A binder for this site on the DUF4440 domain-containing protein from Burkholderiaceae has to solve a mixed chemical problem. Aromatic and aliphatic side chains lie beside a glycine-rich loop and helices bearing both positive and negative charges. Covering the nonpolar surface releases water, but every polar group covered along with it needs a new partner. The binder here was an antibody Fv. Its structures and all effects on binding were computed by a structure prediction model, and are presumably sensible estimates rather than measurements.

Target: MDENGIRELEGRLQKAMLSSDADALDALLADDLSFVDATGKVWTKTDDLNGHRYGLQRIEQLDVEEQTVRVYEKCAVTVTRVALRGSFGGAPFAGSLRYTRTWCETGGAWRVVAAHCGLVPF

Starting Fv: VH: QVQLVQSGAEVKKPGASVKVSCKGSGYSSDYITIHWVRQAPGQRLEWIGEILVQFGTTKYNQKFKGRVTLTVDISASTAYMELSSLRSEDTAVYYCARQNILKGDYIWGQGTLVTVSS VL: DVVMTQSPLSLPVTPGEPASISCRSSQSLKRSKSFSLLNWYLQKPGQSPQLLIYGGSNRASGVPDRFSGSGSGTDFTLKISRVEAEDVGVYYCMQGLVPPRTFGQGTKVEIK

Residues are numbered sequentially along each chain, and binder residues are marked heavy or light. Each variant was made from, and compared with, the best design so far, called the incumbent.

## Variant 1: heavy I101L/light Y54D

Heavy I101, in CDR-H3, rested against target Y54 and L56, while light Y54, in the framework, only grazed target Y54. In this variant, the predicted interaction with the target was roughly preserved, and the starting design remained the incumbent.

The leucine kept only the contact with target L56, while the aspartate lay against target Y54 and hydrogen-bonded to it. The light S34 backbone also gained a bond to target D23. Losses and gains may have cancelled.

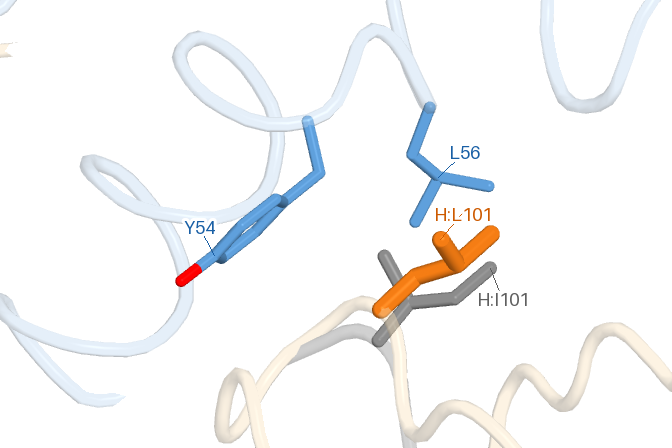
Heavy I101L is shown with the old side chain in gray, the new one in orange, and target Y54 and L56 in blue. Here and below, any dashes link polar atoms that lie close in one sampled model; some don't hold up in repeat predictions, and the text doesn't count them.

## Variant 2: heavy L52F/light L37M

Heavy L52, in CDR-H2, touched target G89, and light L37, in CDR-L1, touched target Y54. What the pair produced was tighter predicted binding, and both substitutions passed into the new incumbent.

The phenylalanine reached target L56 as well as G89, although heavy F55 lost its own contact with that glycine. The methionine stayed against target Y54. Wider nonpolar coverage by the ring was a plausible cause, but neither substitution was tested alone.

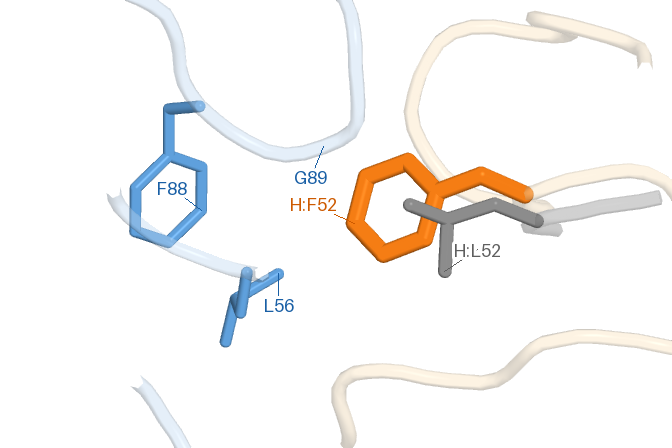
Heavy L52F is shown with target L56, F88 and G89.

## Variant 3: heavy F52D/Y106R

Heavy F52 spanned target L56 and G89, whereas heavy Y106, in CDR-H3, had no lasting contact with the target. Applied to the incumbent, F52D/Y106R was predicted to be highly detrimental to binding.

The aspartate lost target L56, heavy F55 returned to target G89, and the arginine found no stable partner. Placing a carboxylate beside a nonpolar patch probably carried a desolvation cost, though an indirect effect of the arginine could not be excluded.

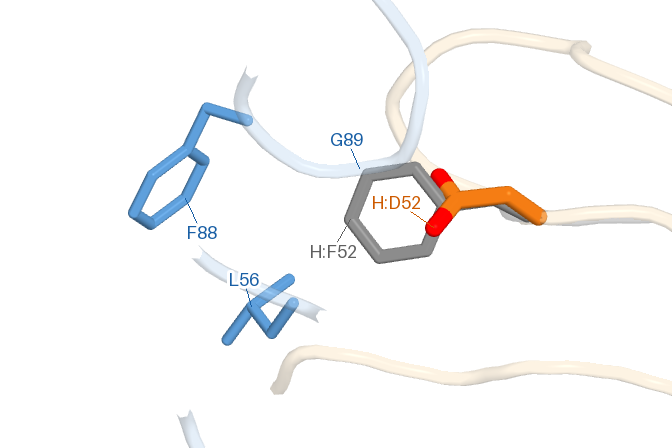
Heavy F52D is shown with target L56, F88 and G89.

## Variant 4: heavy L102E/light Y54R

Heavy L102, in CDR-H3, nestled among target W43, D47 and L56, with its backbone bonded to target N50. Light Y54 merely brushed target Y54. Evaluating the pair suggested much poorer binding in the model.

The glutamate kept the backbone bond and formed a salt bridge with target K41, but lost target L56. The arginine remained marginal, and light S32 lost its bond to target D23. The salt bridge apparently could not repay the loss of nonpolar packing and the placement of an acid beside target D47.

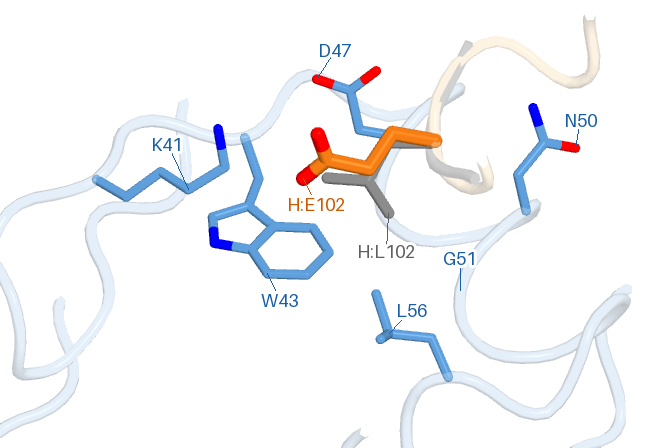
Heavy L102E is shown among target K41, W43, D47, N50 and L56.

## Variant 5: light R31M

Light R31, in CDR-L1, lay against target R53 and hydrogen-bonded to the backbone of target H52 and R53. Taken on its own, R31M appeared to disfavor predicted binding strongly.

Methionine still touched target R53, and light K33 gained contact with target D23, but the arginine's hydrogen bonds were gone. A guanidinium group can donate to several backbone carbonyls at once, which a thioether cannot do, and this probably explained the difference.

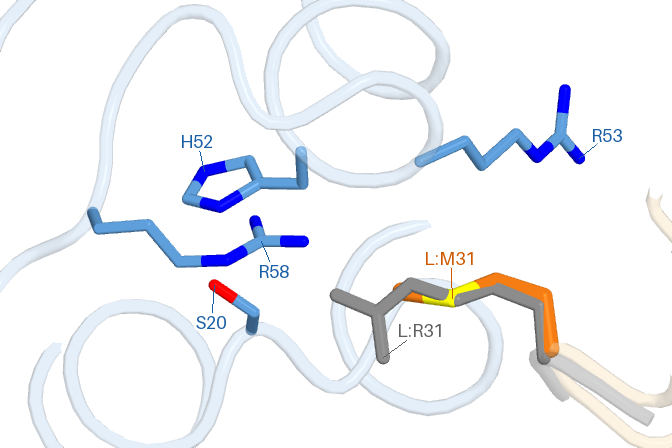
Light R31M is shown with target S20, H52, R53 and R58.

## Variant 6: light S32Y

Light S32, next along CDR-L1, hydrogen-bonded to target D23. In the S32Y variant, the modelled interaction with the target was greatly weakened.

The tyrosine exchanged that bond for one to the target S20 backbone and spread over target S20, D21, A22 and R53. The added contact thus brought no benefit. The position may have suited a compact polar group that could engage a charged neighbor.

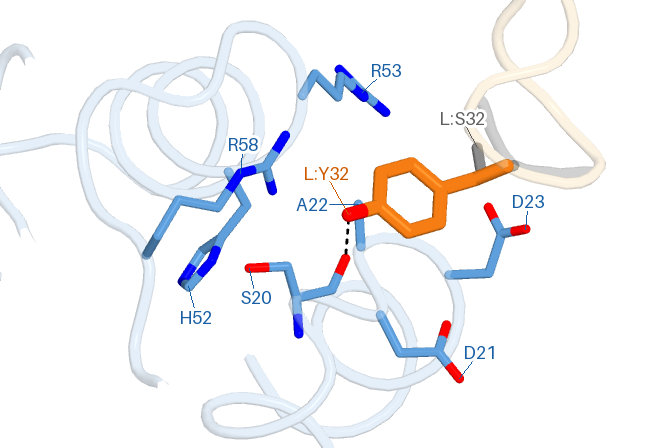
Light S32Y is shown with target S20, D21, A22, D23 and R53.

## Variant 7: heavy F55Y/light F35Y

Heavy F55, in CDR-H2, covered target F88 and A91, and light F35, in CDR-L1, covered target R53 and Y54. What the two added hydroxyls produced was far weaker predicted binding.

The Fv could no longer be placed reliably on the target, so no new contacts could be assigned. Burying a hydroxyl without a partner is costly, but whether that happened at either ring remained conjecture.

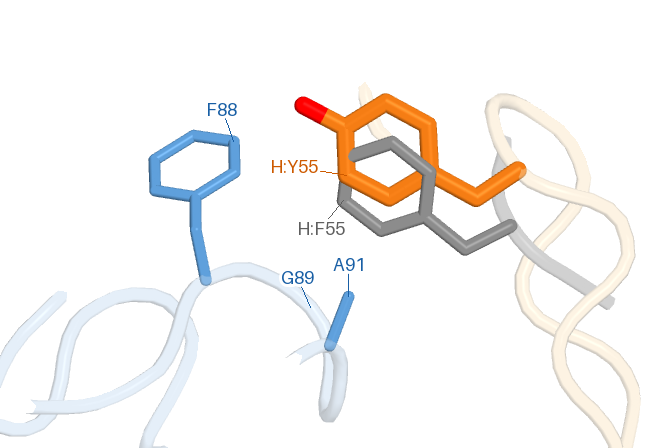
Heavy F55Y is shown with target F88, G89 and A91.

## Variant 8: heavy T57P/light S34L

Heavy T57, in CDR-H2, bonded to the target G89 backbone and touched target G90. Light S34, in CDR-L1, skimmed target D23 and R53. Applied together, the substitutions were predicted to be severely detrimental to binding.

The arrangement of the complex was again too uncertain to interpret. Proline might have distorted its loop, or leucine might have been ill suited to charged surroundings.

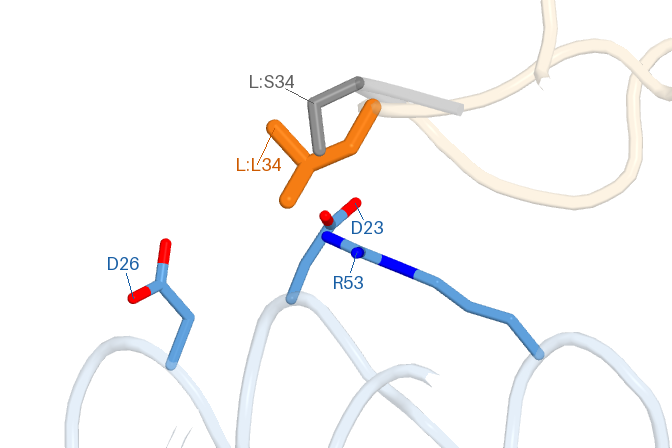
Light S34L is shown near target D23, D26 and R53, with the variant superimposed on the incumbent's pose.

## Variant 9: heavy D30Y/Y31F

In CDR-H1, heavy D30 only just reached target K41, while heavy Y31 sat against target K41, W43, L56 and F88. Assessing D30Y/Y31F suggested much poorer computed binding.

Both new residues kept the contacts of their predecessors, so the contacts did not explain the result. One possibility was that removing the aspartate sacrificed a longer-range attraction to target K41.

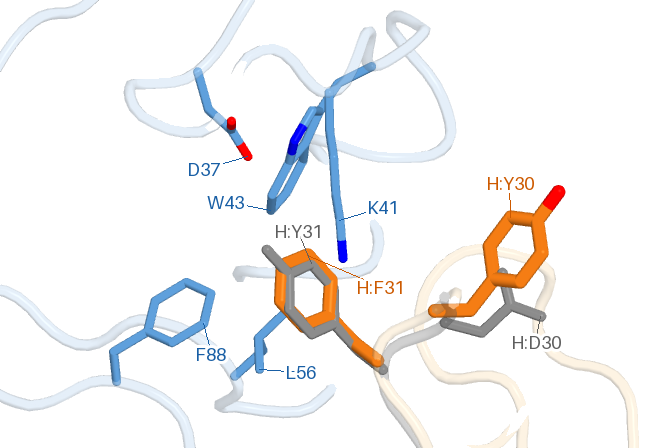
Heavy D30Y/Y31F is shown with target D37, K41, W43, L56 and F88.

## Variant 10: light S32G

This substitution removed the side chain of light S32, the hydrogen-bonding partner of target D23. By itself, S32G appeared to disfavor binding in the model.

Glycine made only glancing contact with target D23. The loss of a polar interaction with nothing in exchange, perhaps together with a more flexible loop, was the likely cause.

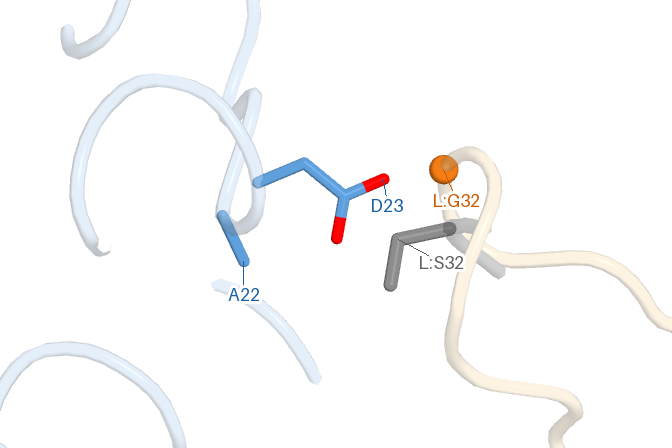
Light S32G is shown with target A22 and D23.

## Variant 11: heavy Y31I/F52T

Heavy Y31 contacted target K41, W43, L56 and F88, and heavy F52 contacted target L56 and G89. In the Y31I/F52T variant, the predicted interaction was sharply weakened.

Isoleucine retained only target L56 and F88, and threonine made no persistent contact. Heavy F55 picked up target G89 and heavy K103 settled against target D47, but the short, branched replacements probably left too much of the nonpolar patch uncovered.

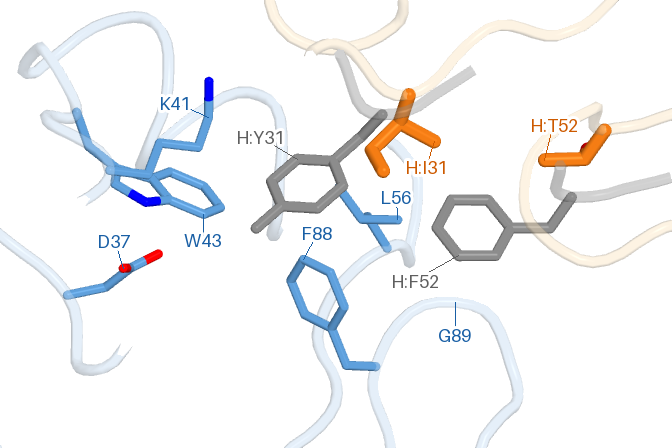
Heavy Y31I/F52T is shown with target K41, W43, L56, F88 and G89.

## Variant 12: light F35D

The ring of light F35 lay across target R53 and Y54. What F35D produced was much weaker modelled binding.

The aspartate formed a salt bridge with target R53 but left target Y54, as did heavy I101. Heavy T57 and light S32 also lost their hydrogen bonds. New contacts joined heavy D30 to target K41, heavy Y31 to target T39, and light Y54 to target Y54. Such scattered changes suggested that the ring had helped to seat the whole Fv.

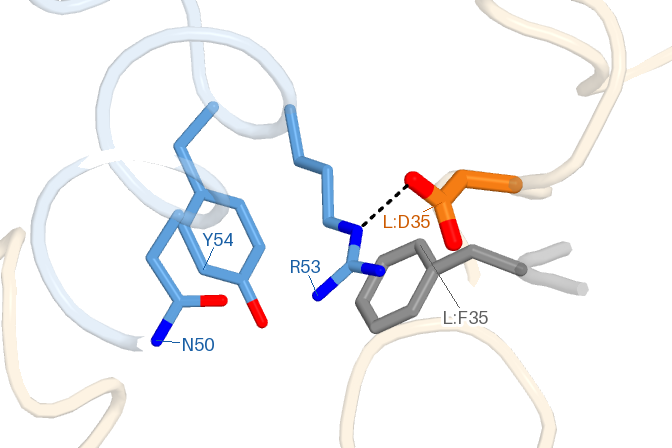
Light F35D is shown with target N50, R53 and Y54.

## Variant 13: heavy F55W/I101F

Heavy F55 touched target F88 and A91, and heavy I101 touched target Y54 and L56. Applied to the incumbent, F55W/I101F was predicted to be detrimental to binding.

The tryptophan additionally reached target F93, and the phenylalanine target G55 and G89. Further contacts appeared elsewhere, but heavy T57 lost its hold on target G89 and G90, and light S32 its bond to target D23. The larger rings may have shifted the Fv out of its earlier fit.

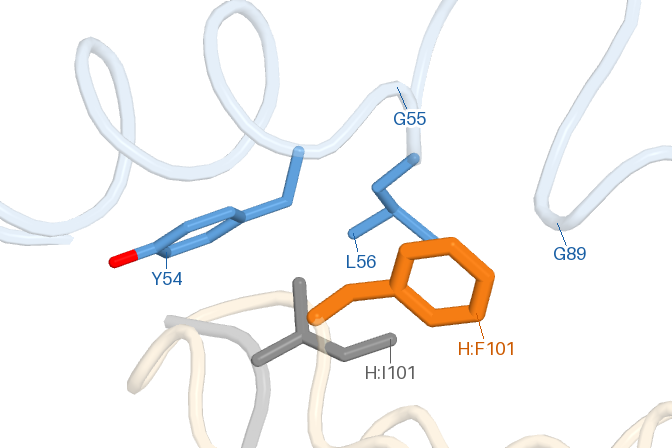
Heavy I101F is shown with target Y54, G55, L56 and G89.

## Variant 14: heavy T57I

Heavy T57 hydrogen-bonded to the backbone of target G89 and leaned on target G90. Evaluating T57I suggested essentially unchanged predicted binding, and the incumbent kept its threonine.

Isoleucine gave up the bond and lay against target G90 and A91. Nonpolar contact from a similarly branched side chain seemed an even trade.

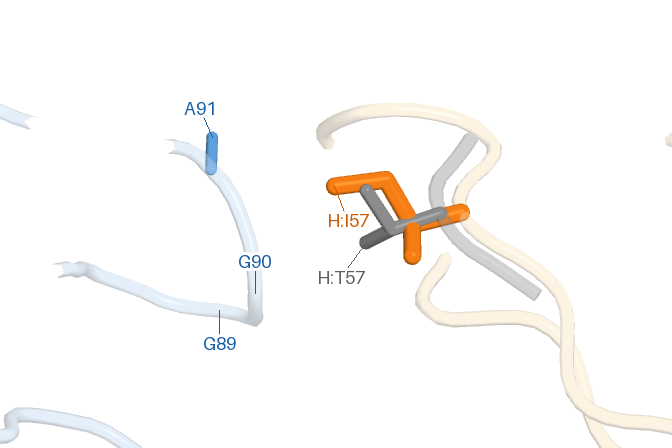
Heavy T57I is shown with target G89, G90 and A91.

## Variant 15: heavy Y31F/light S34K

Heavy Y31 rested on target K41, W43, L56 and F88, while light S34 made only faint contact with target D23 and R53. Taken as a pair, the substitutions appeared to favor predicted binding, and both entered the incumbent.

Phenylalanine kept the tyrosine's contacts, the lysine grazed target D23, and light R31 gained a bond to the target S20 backbone. The hydroxyl seemed dispensable, and the positive charge may have suited the nearby target D23 and D26. Credit could not be divided, but the result cast suspicion on heavy D30Y in variant 9.

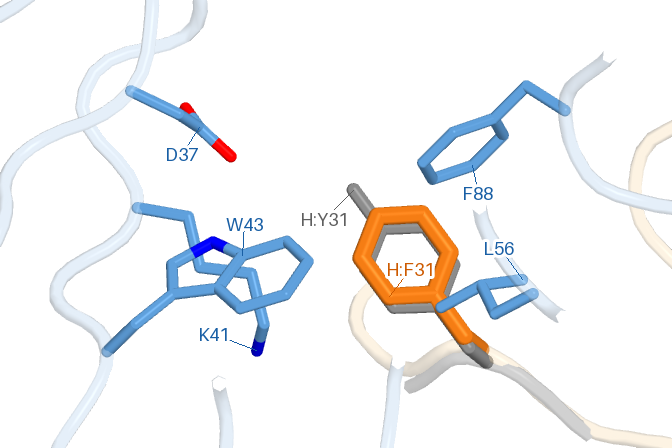
Heavy Y31F is shown with target D37, K41, W43, L56 and F88.

## Variant 16: light S32D

Light S32 still hydrogen-bonded to target D23. In the S32D variant, the computed interaction with the target was strengthened, and the substitution was carried forward.

The aspartate touched target A22 and formed a salt bridge with target R53, which apparently outweighed both the lost bond and the like charge of target D23 close by. Unlike tyrosine or glycine, it offered a compact side chain able to pair with a charged neighbor.

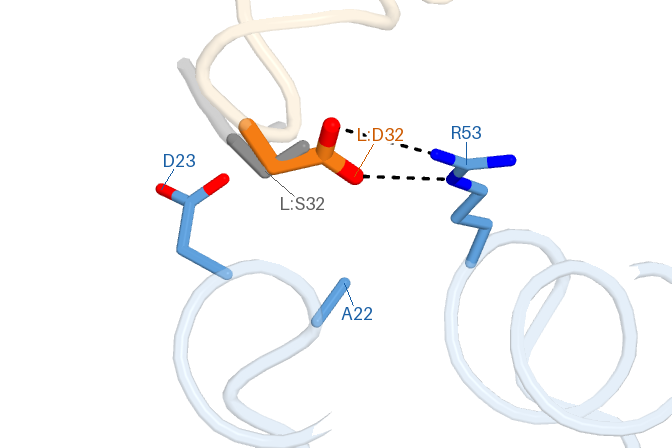
Light S32D is shown with target A22, D23 and R53.

## Variant 17: heavy I101F

Heavy I101 lay against target Y54 and L56, and this time it was replaced alone. What I101F produced was weaker predicted binding, so the incumbent stood.

The ring touched the same residues, and heavy T57 gained contact with target A91, leaving no evident cause among the contacts. Together with variants 1 and 13, the result suggested that an aliphatic side chain fitted here better than a ring.

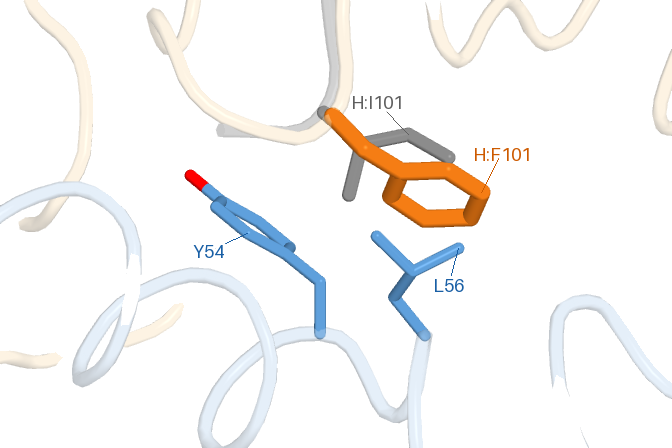
Heavy I101F is shown with target Y54 and L56.

## The resulting design

The best design was variant 16, which carried heavy Y31F/L52F and light S32D/S34K/L37M and was predicted to bind far better than the starting Fv. Its confidently modelled interface also included salt bridges from heavy D30 to target K41 and from light K34 to target D26.

Final Fv: VH: QVQLVQSGAEVKKPGASVKVSCKGSGYSSDFITIHWVRQAPGQRLEWIGEIFVQFGTTKYNQKFKGRVTLTVDISASTAYMELSSLRSEDTAVYYCARQNILKGDYIWGQGTLVTVSS VL: DVVMTQSPLSLPVTPGEPASISCRSSQSLKRDKKFSMLNWYLQKPGQSPQLLIYGGSNRASGVPDRFSGSGSGTDFTLKISRVEAEDVGVYYCMQGLVPPRTFGQGTKVEIK

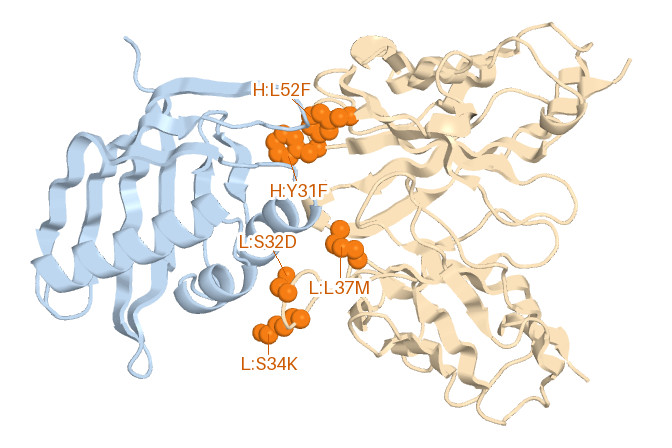
The final complex is shown with the target in pale blue, the binder in pale orange, and the side chains that differ from the start as orange spheres.

The predictions favored well-fitted nonpolar side chains over target W43, Y54, L56 and F88: phenylalanine at heavy 31, 52 and 55 and light 35, aliphatic residues at heavy 101 and 102, and methionine at light 37. Several of these preferences rested on paired substitutions and were correspondingly less certain. Heavy 57 accepted either threonine or isoleucine.

Around that patch, the predictions favored specific polar partners, most clearly arginine at light 31 for the target backbone and aspartate at light 32 for target R53. Heavy D30, heavy K103 and light K34 paired with target K41, D47 and D26, respectively, though none was tested alone. The changes to avoid were acids in place of nonpolar contact residues, even where a salt bridge formed, the loss of hydrogen-bond donors at light 31, glycine or a bulky ring at light 32, and an aromatic ring at heavy 101.